Nanobody substitutions against a YdhG-like domain-containing protein

An arginine just past two consecutive prolines marks this site on the target, a YdhG-like domain-containing protein. Around it lies a mostly helical surface that mixes charged and nonpolar side chains. Every structure and binding outcome described here comes from computation, and none from experiment.

Target sequence: MAAPKTRPTNQDVTAFLDGVEPPRRRVEGHALRALMERVTQQPGVMWGPTMVGFGSTLYTNTLGTHTWFDVGFSPRKPAMTIYGVHNGYEPVNPLLTQLGPHTTGKSCLYVNRLEDIDLDVLERLISDAWKSVNG

Starting nanobody: EVQLVESGGRLVRTGGSLRLSCAASGLTSSDYLMSWFRQAPGKEREVVADISGSGGPLWHADFVKGRFTISRDNAKNTVYLQMNSLKPEDTAVYYCARLAYEGRRFVVHWGQGTQVTVSS

Numbering runs sequentially along each chain and follows no antibody scheme. In the starting model that arginine, target Arg24, pairs with binder Asp50 and touches binder Leu33. The nanobody's CDR2 loop covers target Pro22 and Pro23, while CDR3 reaches across the helices carrying target Ala31 and Leu119. Each mutant is made from, and compared with, the best design so far, called the baseline.

Q: Assume L33M+F106H is introduced. Is binding predicted to drop?

A: Yes, it is predicted to drop sharply, with no reliable bound arrangement. In the baseline, binder Leu33 rests against target Pro23 and Arg24, and binder Phe106 against target Val27, Ala31, Leu114, Glu115 and Leu119. Histidine may be too polar for that largely hydrophobic patch, but either substitution could be responsible.

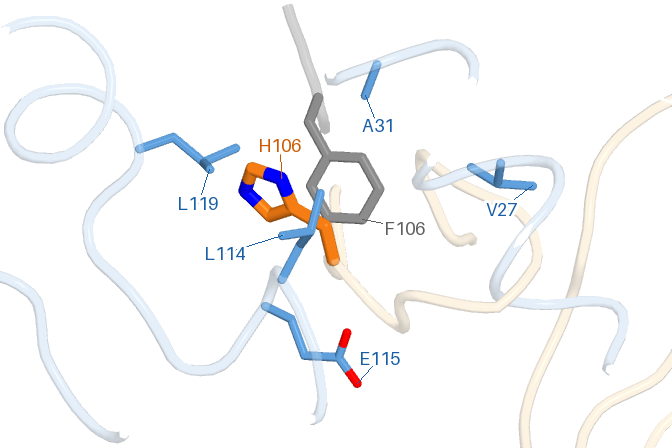
F106H, overlaid on the baseline pose, is shown with target Val27, Ala31, Leu114 and Leu119, with the old side chain gray, the new one orange and target residues blue. Here and below, any dashes link polar atoms that lie close in one sampled model; a bond that most other predictions lack is treated as absent in the text.

Q: How would you characterise the impact of L33S+M34L on the bound state?

A: The modelled bound state is greatly destabilised, and the nanobody's placement becomes uncertain. Serine offers little of leucine's nonpolar surface to target Pro23 and Arg24. Its CDR1 neighbour Met34 has no consistent target contact, although replacing it could disturb the loop's support.

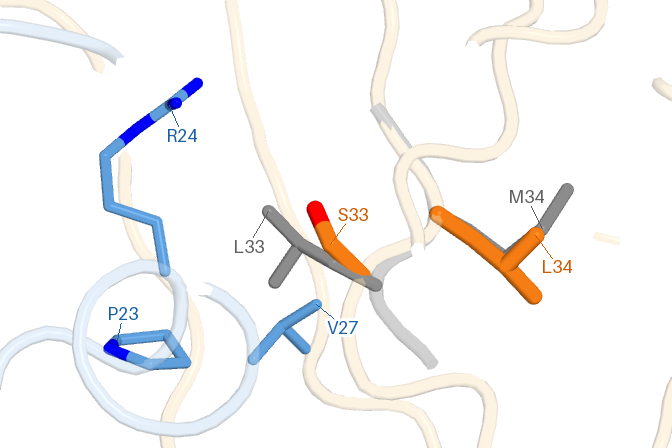
L33S+M34L is overlaid on the baseline pose beside target Pro23, Arg24 and Val27.

Q: Is this binder improved by L33I+L99W?

A: It appears not; predicted binding worsens greatly, and no convincing complex forms. Isoleucine branches closer to the backbone than leucine, while tryptophan adds bulk where CDR3 Leu99 meets target Glu115. Either change of shape might spoil the fit.

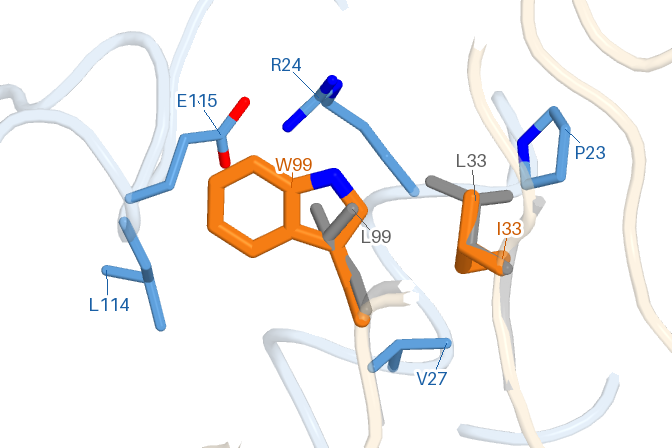
L33I+L99W is overlaid on the baseline pose with target Pro23, Arg24, Val27, Leu114 and Glu115.

Q: Does Y32L+P57H sacrifice binding strength?

A: Yes, much of the predicted strength is lost, along with any dependable placement. Binder Tyr32 only grazes target Val27, whereas binder Pro57 lies against target Pro23 and Arg26. Losing proline's compact, rigid ring may unsettle CDR2, though the two effects cannot be separated.

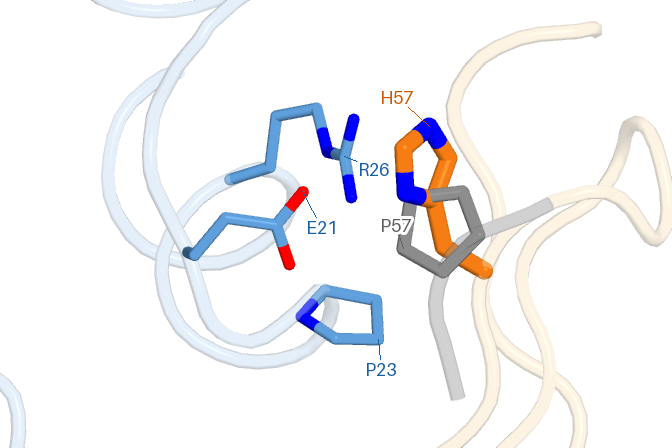
P57H is shown with target Glu21, Pro23 and Arg26.

Q: Does the Y32F+W59Y mutant bind more tightly than the baseline?

A: No; computed binding is far weaker, and the bound geometry is unresolved. Binder Trp59 covers target Pro22 and Pro23, and tyrosine's smaller ring may span them less well. The hydroxyl removed from binder position 32 could also matter.

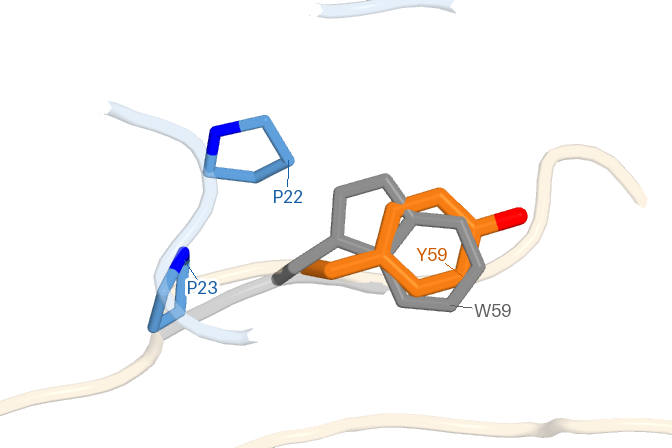
W59Y is overlaid on the baseline pose beside target Pro22 and Pro23.

Q: Assume L33Y is introduced. Is binding predicted to drop?

A: Yes, a large drop is predicted, leaving no trustworthy complex. This time the loss belongs to binder position 33 alone. With the methionine, serine and isoleucine mutants, it suggests that the space beside target Pro23 and Arg24 suits leucine's particular size and shape.

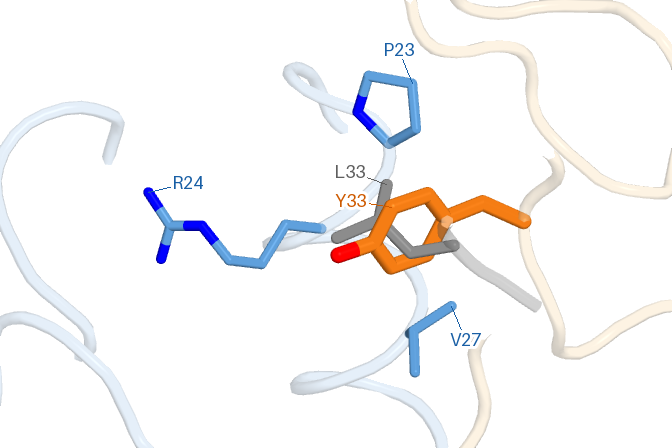
L33Y is shown with target Pro23, Arg24 and Val27.

Q: How does S52Y affect the bound state?

A: The modelled bound state is stabilised. CDR2 Ser52 only brushes target Pro23, but tyrosine reaches target Arg26 and Val27, and binder Tyr101 gains contact with target Leu119. The ring probably covers nonpolar surface that serine leaves exposed. S52Y joins the baseline.

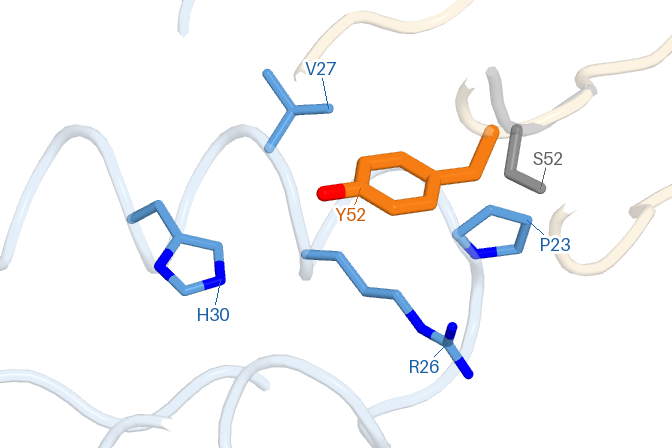
S52Y is shown with target Pro23, Arg26, Val27 and His30.

Q: Is the binder improved by L99Y?

A: It appears not; predicted binding is far worse, with no well-defined docking. Both aromatic replacements for binder Leu99 fare badly, this one unaccompanied, which suggests limited room beside target Glu115.

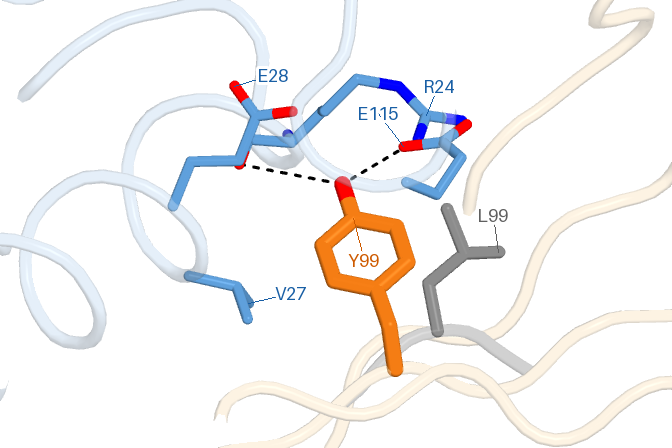
L99Y is shown with target Arg24, Val27, Glu28 and Glu115.

Q: Does R104K+F106Y sacrifice binding strength?

A: No, predicted strength improves, and both substitutions enter the baseline. Binder Lys104 stays against the like-charged target Arg38 and lacks the salt bridge that arginine makes to target Glu123. The ring at binder position 106 trades target Leu119 for Ala31, and binder Asp31 picks up target His30. These mixed changes do not clearly explain the gain or assign it to either substitution.

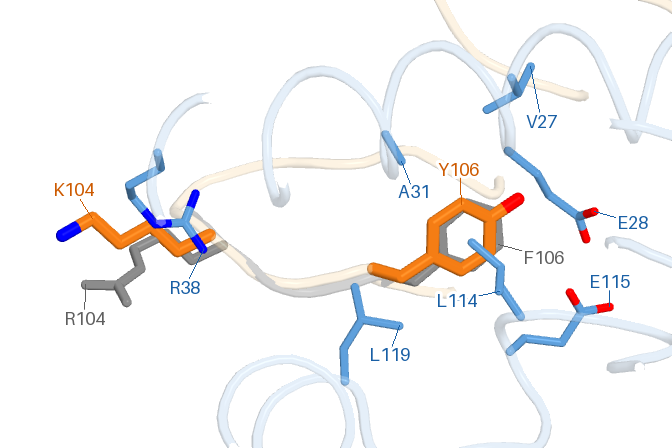
R104K+F106Y is shown with target Val27, Glu28, Ala31, Arg38, Leu114, Glu115 and Leu119.

Q: Does the Y101K+R105Q mutant bind more tightly than the baseline?

A: No; modelled binding is much weaker, and the nanobody cannot be placed reliably. Binder Tyr101 lies against target Ala31, Ala34 and Leu119 and hydrogen-bonds to target Arg38, which could repel a lysine. Neutral glutamine cannot keep binder Arg105's salt bridge to target Asp120. Both losses may contribute.

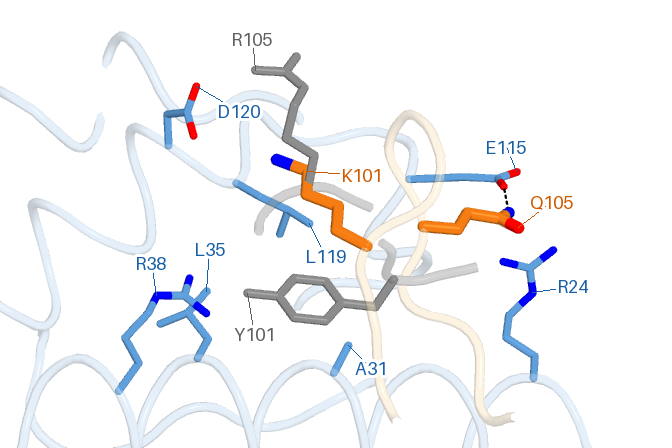
Y101K+R105Q is shown with target residues including Ala31, Arg38, Leu119 and Asp120.

Q: Assume K104R+R105L is introduced. Is binding predicted to drop?

A: Yes, it is predicted to fall steeply, with no credible bound structure. Earlier baselines accommodate arginine at binder position 104, so the likelier cause is binder Leu105, which cannot pair with target Asp120. That substitution is not tested alone.

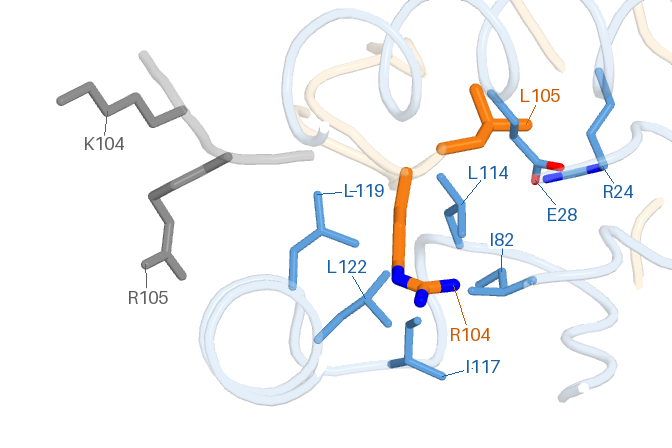
K104R+R105L is overlaid on the baseline pose with target residues including Arg24, Glu28, Leu114 and Leu119.

Q: How would you characterise the impact of Y32M+Y52E on the bound state?

A: The computed bound state is strongly destabilised. Binder Met32 skims target Val27 much as tyrosine does. Binder Glu52 forms a salt bridge with target Arg26 but lets go of target Val27, as does binder Tyr106. Binder Asp31 loses target His30, and contact with target Leu119 passes from binder Tyr101 to Tyr106. The new charge pair apparently cannot repay the lost packing, though Y32M may share the blame.

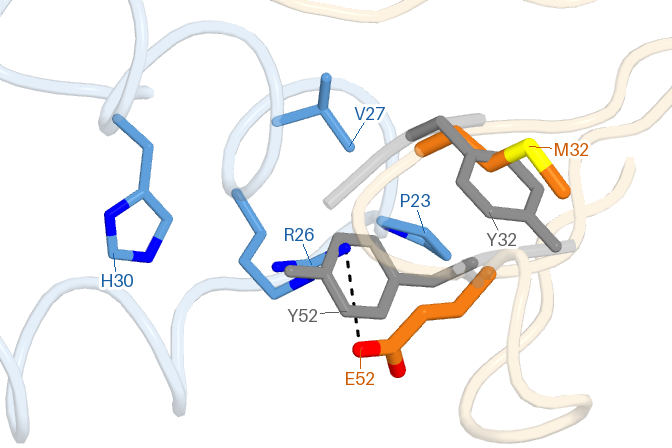
Y32M+Y52E is shown with target Pro23, Arg26, Val27 and His30.

Q: Is the binder improved by V108R?

A: It appears not; predicted binding worsens. CDR3 Val108 touches target Glu115, and arginine turns that contact into a salt bridge while bringing positive charge near target Arg24. Binder Asp50 loses its bridge to that target arginine, and binder Tyr101 and Tyr106 lose target Ala34 and Val27 respectively. These costs seem to outweigh the new bridge and added contacts with target Pro23 and Leu119.

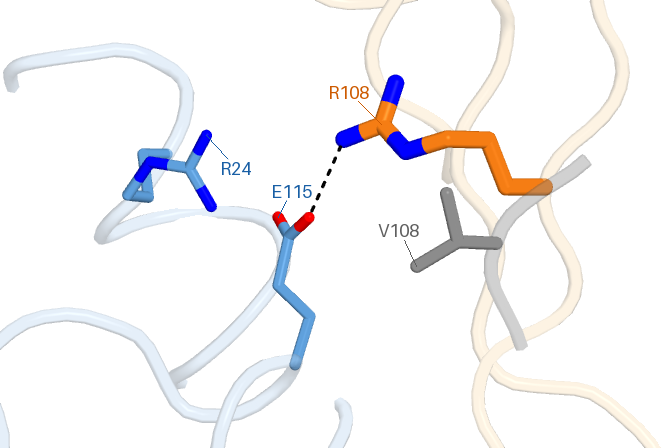
V108R is shown with target Arg24 and Glu115.

Q: Does D31N+R105K sacrifice binding strength?

A: No, predicted strength is about the same, so the baseline stands. Binder Asn31 still meets target His30, and binder Lys105 keeps the salt bridge to target Asp120, although binder Tyr106 slips off target Glu28. Positive charge at binder position 105 seems more important than which residue supplies it.

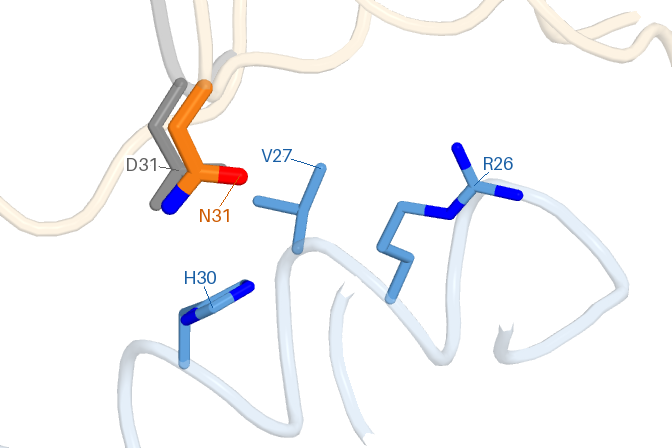
D31N is shown with target Arg26, Val27 and His30.

Q: Does the Y106F+V108R mutant bind more tightly than the baseline?

A: Yes, it is predicted to bind more tightly, and it becomes the baseline. Binder Arg108 again pairs with target Glu115 close to target Arg24, which again loses its bridge to binder Asp50. Binder Phe106 exchanges target Val27 for Leu119. Only a hydroxyl separates this mutant from V108R alone, so phenylalanine is favored over tyrosine when Arg108 is present. The contacts are too similar to show why.

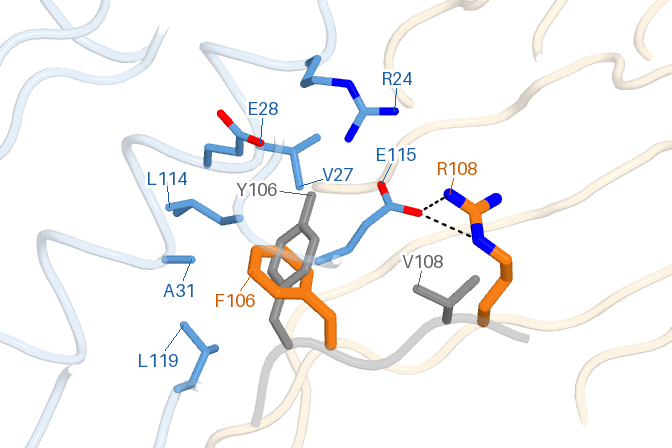
Y106F+V108R is shown with target Arg24, Val27, Glu28, Ala31, Leu114, Glu115 and Leu119.

Q: Assume Y101M is introduced. Is binding predicted to drop?

A: Yes, it is predicted to drop, so tyrosine stays. Methionine keeps the contacts with target Ala31 and Leu119, while binder Lys104 gains a salt bridge to target Glu123 and binder Phe106 reaches target Val27. The contacts do not account for the decline; perhaps a rigid ring fits better than a flexible chain.

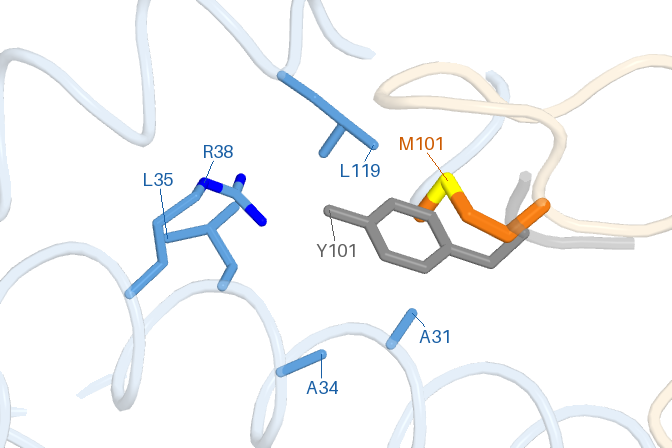
Y101M is shown with target Ala31, Ala34, Leu35, Arg38 and Leu119.

The best design overall carries S52Y+R104K+V108R, with binder position 106 back at phenylalanine. Its predicted binding is far better than the starting nanobody's, and its interface is modelled with confidence.

Final nanobody: EVQLVESGGRLVRTGGSLRLSCAASGLTSSDYLMSWFRQAPGKEREVVADIYGSGGPLWHADFVKGRFTISRDNAKNTVYLQMNSLKPEDTAVYYCARLAYEGKRFVRHWGQGTQVTVSS

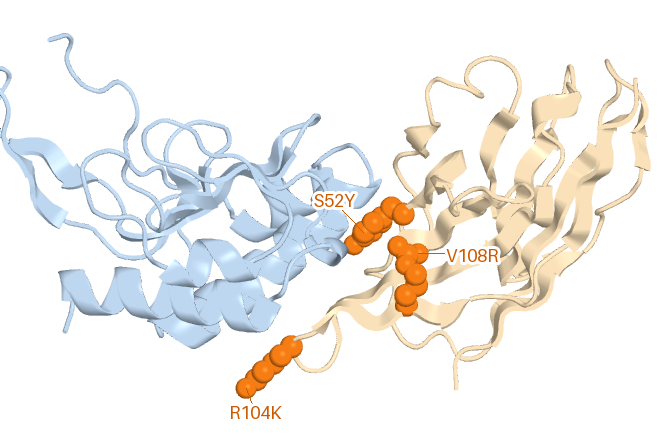
The whole final complex shows the target in pale blue and the binder in pale orange, with the S52Y+R104K+V108R side chains as orange spheres.

The predictions favor a binder that fits the target's nonpolar surfaces closely. Around target Pro22, Pro23 and Arg24, they favor binder Leu33 and, on evidence from paired substitutions only, Pro57 and Trp59. Along the helices they favor aromatic rings: binder Tyr52 on target Arg26 and Val27, binder Tyr101 on target Ala31 and Leu119, and binder Phe106 by target Leu114 and Leu119. Target Asp120 appears to want arginine or lysine at binder position 105. Target Glu115 suits binder Leu99, with binder Arg108 favored only alongside Phe106.

The predictions discourage bulky rings at binder positions 33 and 99, loss of the rings at 52 and 101, and a neutral residue at 105. They also caution against adding a salt bridge at the expense of neighbouring packing.